# Designing a minibinder for a hemerythrin domain-containing protein

The target is a hemerythrin domain-containing protein from Actinomycetes.

Target sequence, possibly a single domain: MTGTMIQHDVVDLLIEQHAQIRDLFGAVEAATGDARRDAFRRLVTLLAVHETAEEQVVRPLTRLSVDGGNQIADDRLAEEHDAKQTLATLEEMGPDAPEFPRLLDQLRVDVLDHASKEEAYEFRYLRRNVPAVQLRALTAAVKAAEAIAPTHPHPGVESATANTLAGPALSLFDRIKDLARKAISDNS

Starting binder: QKLSEEEAAEEFEELVEAFLKAFKKFKEENPDSSYFFFYSGSGSLFIIIFQLMVMLFLKKLKR

All structures and outcomes here are computed predictions, not measurements, and real binding may differ.

1. What does F23Y/L58I do to the starting binder, whose F23 in helix 1 rests on target I148 and whose L58 in helix 3 meets target P60, L61, L64 and L138? The modelled interface improves. Y23 stays on I148, I58 keeps P60, L61 and L64 while releasing L138, and binder I49 gains target A169. Isoleucine may fit this nonpolar patch better, but either change could be responsible. Both carry forward into the parent, the best design so far, from which the next variant is made and against which it is judged.

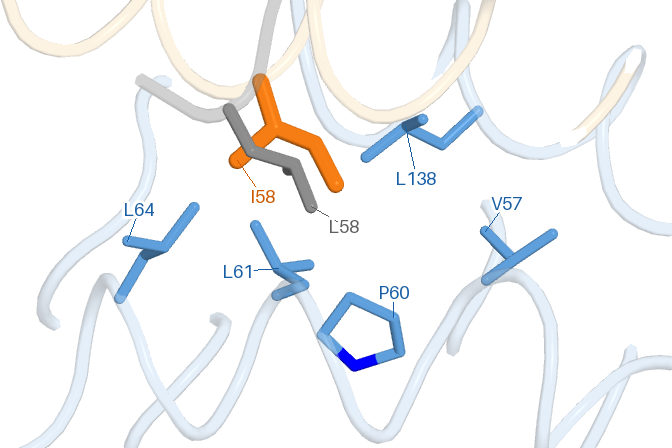
L58I beside target P60, L61, L64 and L138, with the old side chain in gray, the new one in orange and target residues in blue. Here and below, any dashes link polar atoms that lie close in one sampled model; a bond that most other predictions lack is treated as absent in the text.

2. Binder F38, in helix 2, has no lasting partner, and K62, in the loop after helix 3, only grazes target L64 and S65. How does F38Y/K62Q fare? It improves the modelled interface and becomes the parent. Y38 hydrogen-bonds to target Q56 and lies against I148, A149 and P150, while Q62 meets L64 and hydrogen-bonds to S65. Binder F57 and I58 also gain backbone hydrogen bonds to target Q134, and binder K59 reaches L64. Both new side chains seem suited to places where a polar group borders nonpolar surface, though their contributions cannot be separated.

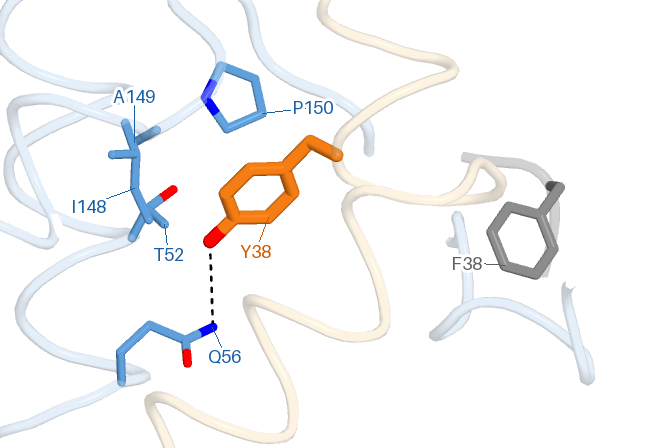
F38Y near target Q56, I148, A149 and P150, with the old binder overlaid on the new pose.

3. In helix 1, E13 touches target A137 and Y23 touches target I148. What follows from E13W/Y23W? The modelled interface deteriorates sharply, and the parent stands. No reliable bound arrangement is predicted, so there are no new contacts to interpret. The bulky indole rings may be hard to accommodate along this helix, but neither can be blamed individually.

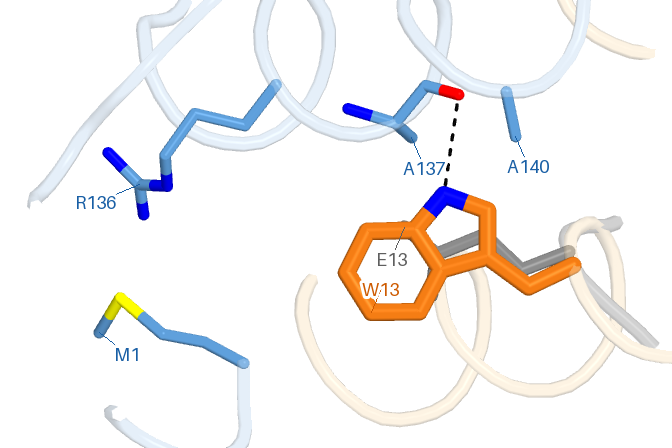
E13W with target R136, A137 and A140.

4. Does S34Q matter, given that this binder loop serine makes no consistent contact with the target? It does: the modelled interface deteriorates, and serine stays. Q34 finds no partner either, yet binder I49 loses target F173, and the backbone bonds from binder F57 and I58 to target Q134 disappear. The local contacts do not explain these distant losses.

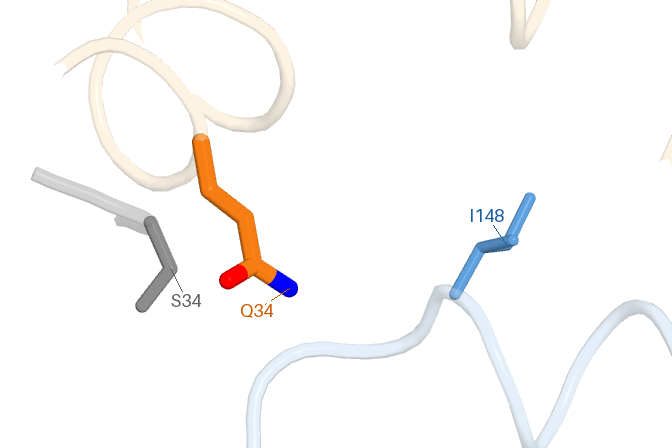
S34Q with target I148.

5. Binder I58 sits against target P60, L61 and L64 and bonds through its backbone to Q134, while binder K60 touches target A183. What is the effect of I58A/K60Y? The modelled interface deteriorates greatly, and both changes are dropped. Y60 still touches A183, but A58 only brushes L61 and L64. Binder E5 gains target P131, while the hydrogen bonds to target Q134 and S65 are lost. Alanine is probably too small to fill the nonpolar patch, although K60Y may share the blame.

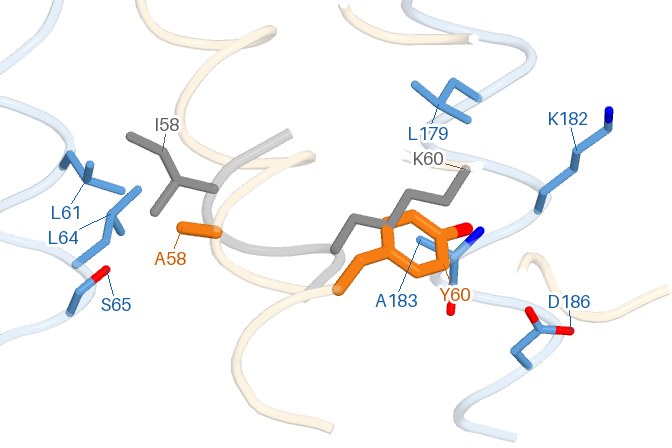
I58A/K60Y among target L61, L64, S65 and A183.

6. What happens with L52K/M53L, in the middle of helix 3, where L52 contacts target F173 and I176 and M53 also contacts I176? The modelled interface deteriorates, so the parent is kept. Neither new residue holds on to the target, binder I49 loses target L172, and binder F57 loses its bond to target Q134. A charged lysine is a likely mismatch for this greasy surface, and leucine may lack methionine's reach. Either could account for the result.

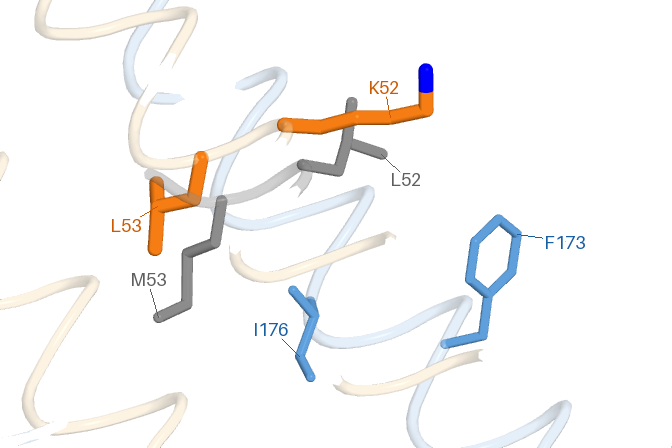
L52K/M53L with target F173 and I176.

7. V16 in helix 1 faces target A140 and A141. How does the design respond to V16L? Its modelled interface deteriorates, and valine is retained. L16 touches the same alanines, but binder L15 loses target R175 and the backbone bonds to target Q134 vanish. Alanines let helices approach closely, so a longer side chain here may prop the binder away from its other contacts.

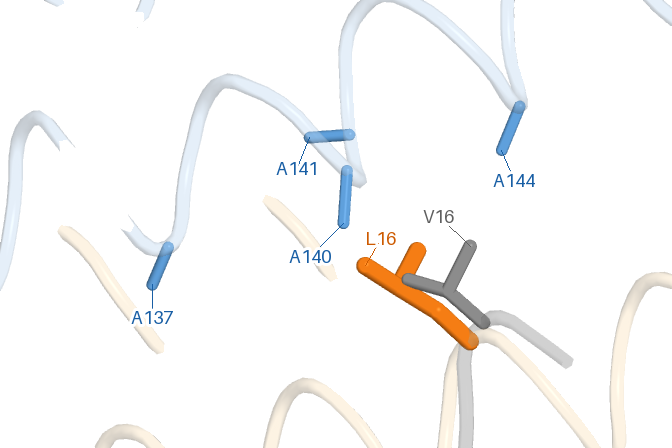
V16L beside target A137, A140, A141 and A144.

8. Near the start of helix 1, E5 makes only glancing contact with target V133. What does E5D bring? The modelled interface deteriorates, and the change is discarded. D5 skims target V133 and Q134, the backbone bonds to Q134 are lost, and binder K59 leaves target L64. Aspartate holds the same charge closer to the backbone and generally favors helices less, which might unsettle this region, but such faint contacts establish no cause.

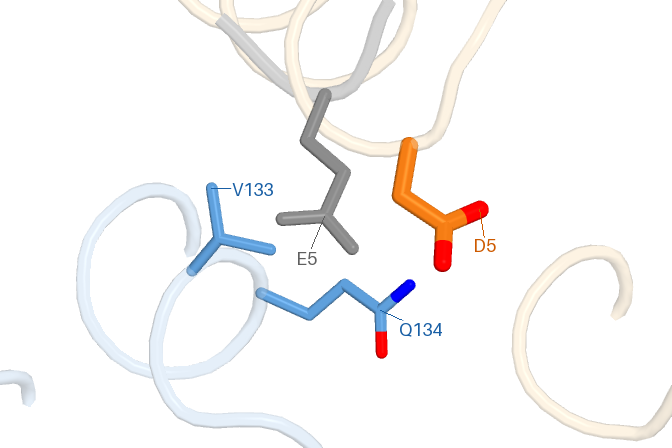
E5D with target V133 and Q134.

9. Binder E6 grazes target V133, whereas I49 in helix 3 nestles among target A169, L172, F173 and I176. How does E6D/I49W compare with the parent? The modelled interface deteriorates, and neither change is kept. D6 still grazes V133. W49 retains I176 but trades the other partners for target L179 and A180, while binder F26 loses target A166 and the backbone bonds to target Q134 go. Tryptophan appears too large for isoleucine's place, though E6D may contribute.

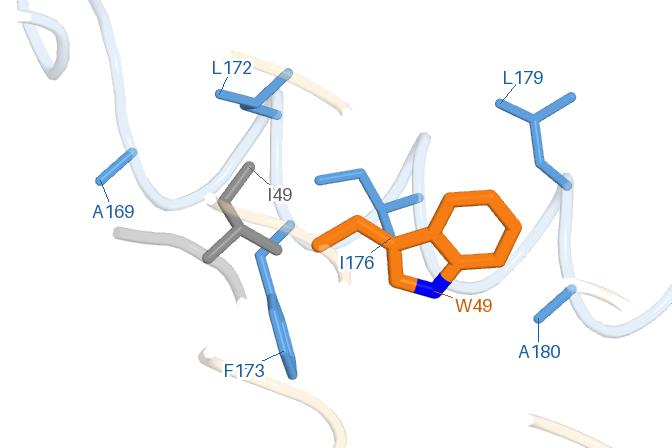
I49W among target A169, L172, F173, I176, L179 and A180.

10. What comes of I58V/Q62F, given that I58 covers target P60, L61 and L64, and Q62 touches L64 and hydrogen-bonds to target S65? The modelled interface deteriorates, leaving the parent in place. The binder settles differently: V58 meets target L61, L64 and L138 without the backbone bond to Q134, and F62 lies against target F173. Helix 1 loses contacts with target A144, L172 and R175. Replacing a polar anchor with a ring may draw the binder toward another nonpolar site, and the smaller valine could also play a part.

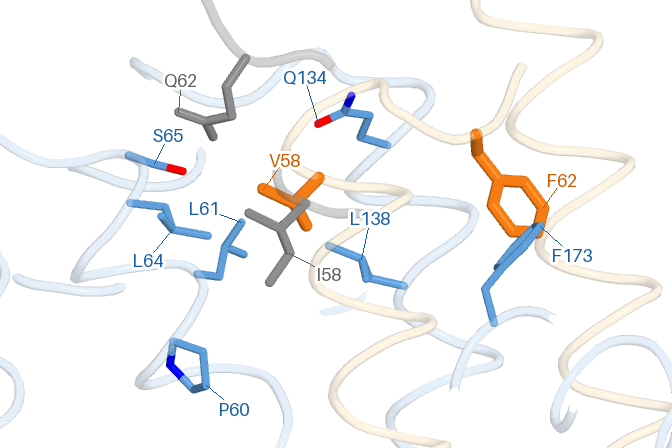
I58V/Q62F with target P60, L61, L64, S65, L138 and F173.

11. Binder K2 has no regular target partner, and I49 contacts target A169, L172, F173 and I176. What is the result of K2H/I49L? This variant is set aside because the modelled interface deteriorates. H2 remains unengaged, and L49 keeps all but A169. The binder moves, however, separating its L15, F19 and F26 from target R175, L172 and A166, respectively. Together with variant 9, this suggests that shape matters at position 49 as well as hydrophobicity, although neither variant isolates it.

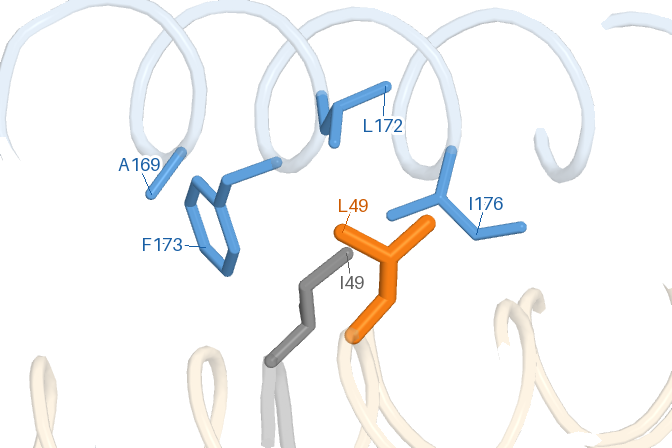
I49L beside target A169, L172, F173 and I176.

12. Y35 in helix 2 lies along a target loop, touching P150, H152 and H154 and hydrogen-bonding to H152. What does Y35E do? The modelled interface improves, and this variant becomes the parent. E35 keeps P150 and H154 and forms hydrogen bonds to H154 and the backbone of target T151. Farther away, binder E6 gains a salt bridge to target R136, and binder L20 meets target A147. A carboxylate is a good hydrogen-bond acceptor and probably matches this loop's donors better than tyrosine does.

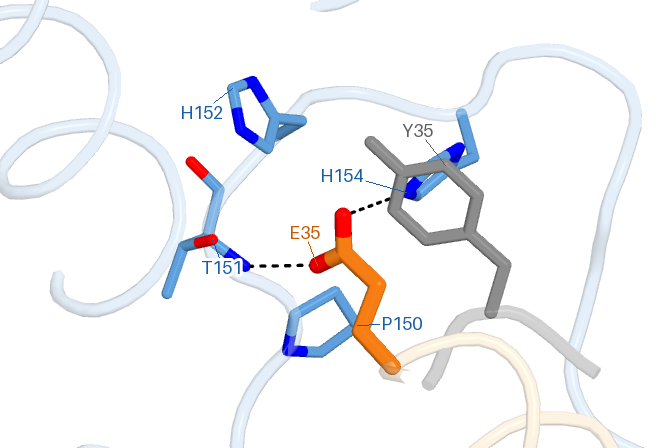
Y35E near target P150, T151, H152 and H154, with the old binder overlaid on the new pose.

13. S44, early in helix 3, hydrogen-bonds to the backbone of target A160. How does S44K turn out? The modelled interface is about the same, and the parent keeps its serine. K44 has no persistent contact, while binder F46 picks up target L172. Either the serine's bond contributes little or the new packing makes up for it.

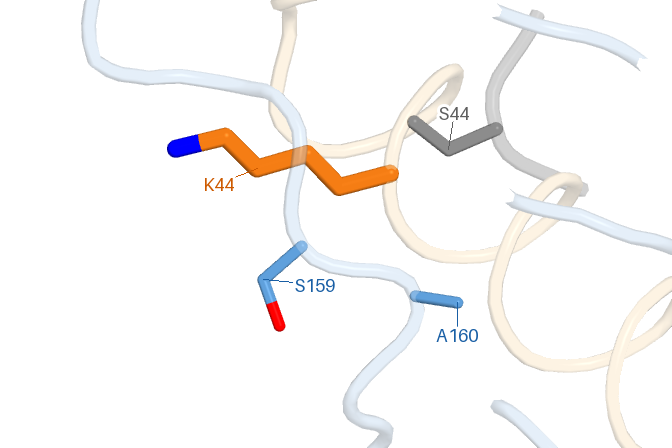
S44K with target S159 and A160.

14. And what of L56T, at a helix 3 leucine with no stable target contact? The modelled interface holds roughly level, and the change is not adopted. T56 is likewise unengaged, although binder E14 gains target I184 and binder L15 gains target F173 and K177. Position 56 probably tolerates a small polar residue because it lies outside the contact surface. Added contacts alone need not mean a better design.

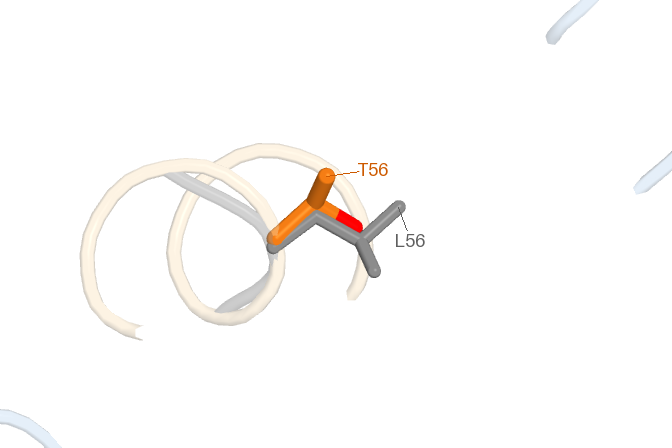
L56T with the old binder overlaid on the new pose and no target residue near enough to show.

15. F50 in helix 3 presses against target V57, A141 and A145. What does the hydroxyl added by F50Y do? With it the modelled interface deteriorates, so phenylalanine stays. Y50 hydrogen-bonds to the backbone of A141 but gives up the nonpolar contacts, and binder L20 loses target A147. The new bond apparently cannot repay the lost packing and the cost of bringing a polar group into a hydrophobic site.

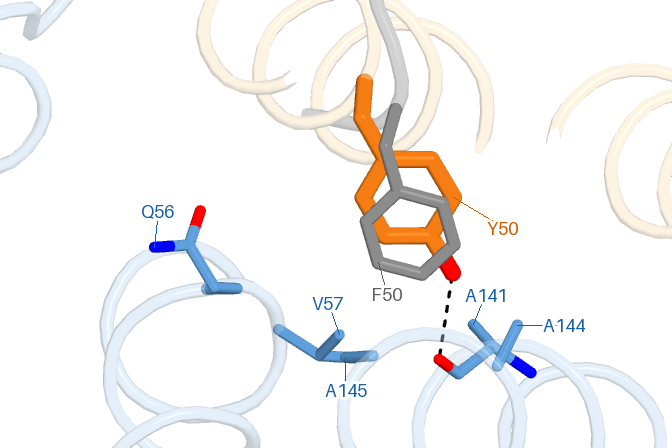
F50Y among target Q56, V57, A141, A144 and A145.

16. A9 in helix 1 just reaches target V133 and A137. How does A9L fare? The modelled interface deteriorates, and alanine remains. L9 makes fuller contact with both, but binder F12, E13 and V16 lose target L138, A137 and A141, respectively. As with V16L, extra bulk may act as a wedge between closely fitted helices.

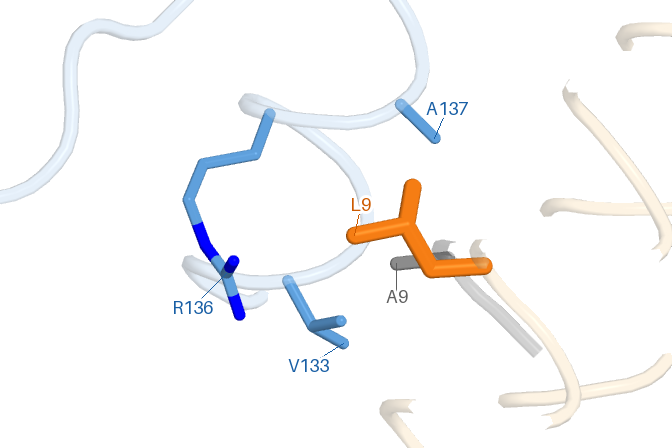
A9L beside target V133, R136 and A137.

17. Binder L52 touches target F173 and I176, while L56 has no settled partner. What is the outcome of L52I/L56T? The modelled interface is essentially unchanged, as is the choice of parent. I52 keeps F173 but not I176, and T56 stays unengaged. Since L56T alone is neutral, isoleucine seems acceptable at 52, plausibly because it preserves the nonpolar character that lysine removes in variant 6.

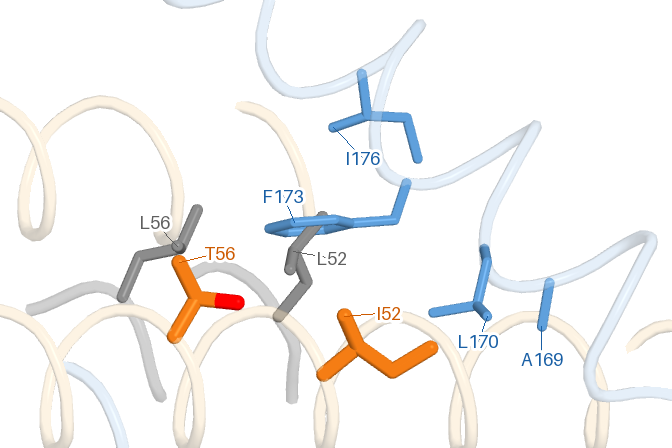
L52I/L56T with target A169, L170, F173 and I176.

18. Binder E35 contacts target P150 and hydrogen-bonds to target H154 and the T151 backbone. What does the charge reversal E35K produce? The modelled interface deteriorates, and glutamate is kept. K35 makes no lasting contact, the salt bridge from binder E6 to target R136 breaks, and binder L20 leaves target A147. Unlike glutamate or tyrosine, a charged lysine side chain cannot accept hydrogen bonds, which supports the idea that this loop prefers an acceptor.

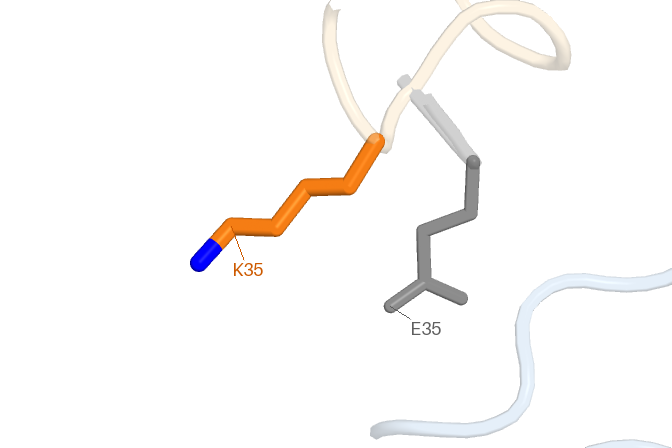
E35K with the old binder overlaid on the new pose.

The best design overall is variant 12, which carries F23Y/Y35E/F38Y/L58I/K62Q. Its modelled interface is greatly improved over the start and is predicted with confidence.

Final binder: QKLSEEEAAEEFEELVEAFLKAYKKFKEENPDSSEFFYYSGSGSLFIIIFQLMVMLFIKKLQR

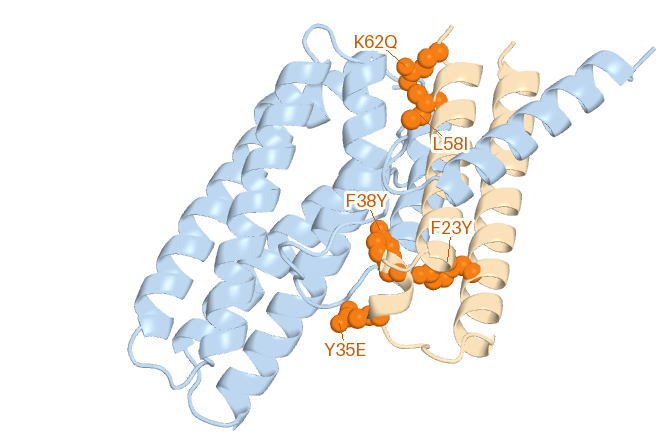
The final complex, with the target in pale blue, the binder in pale orange and the side chains that differ from the start as orange spheres.

For this target, the predictions favor a well-fitted hydrophobic face on binder helix 3. That means phenylalanine at 50 against target V57, A141 and A145, isoleucine at 49 against target L172 and I176, leucine or isoleucine at 52 against target F173, and isoleucine at 58 against target L61 and L64. The evidence for 49, 52 and 58 comes from paired changes and is less certain. On helix 1, they favor compact residues at 9 and 16, beside the target's alanine-rich helix, while binder F19 and Y23 cover target I148.

Around this core, the predictions favor well-placed polar groups. The clearest is glutamate at 35, facing target T151 and H154. Tyrosine at 38 and glutamine at 62, introduced together, bond to target Q56 and S65. The backbone bonds from binder F57 and I58 to target Q134 also seem worth preserving, since many poorer variants lose them.

Positions 44 and 56 tolerate the changes tried, but little contact is no guarantee of freedom, as S34Q and E5D show. The predictions argue against added bulk on the contact face of helix 1, a hydroxyl on the ring at 50 and lysine at 35, and more tentatively against charge at 52, reshaping 49 or shrinking 58.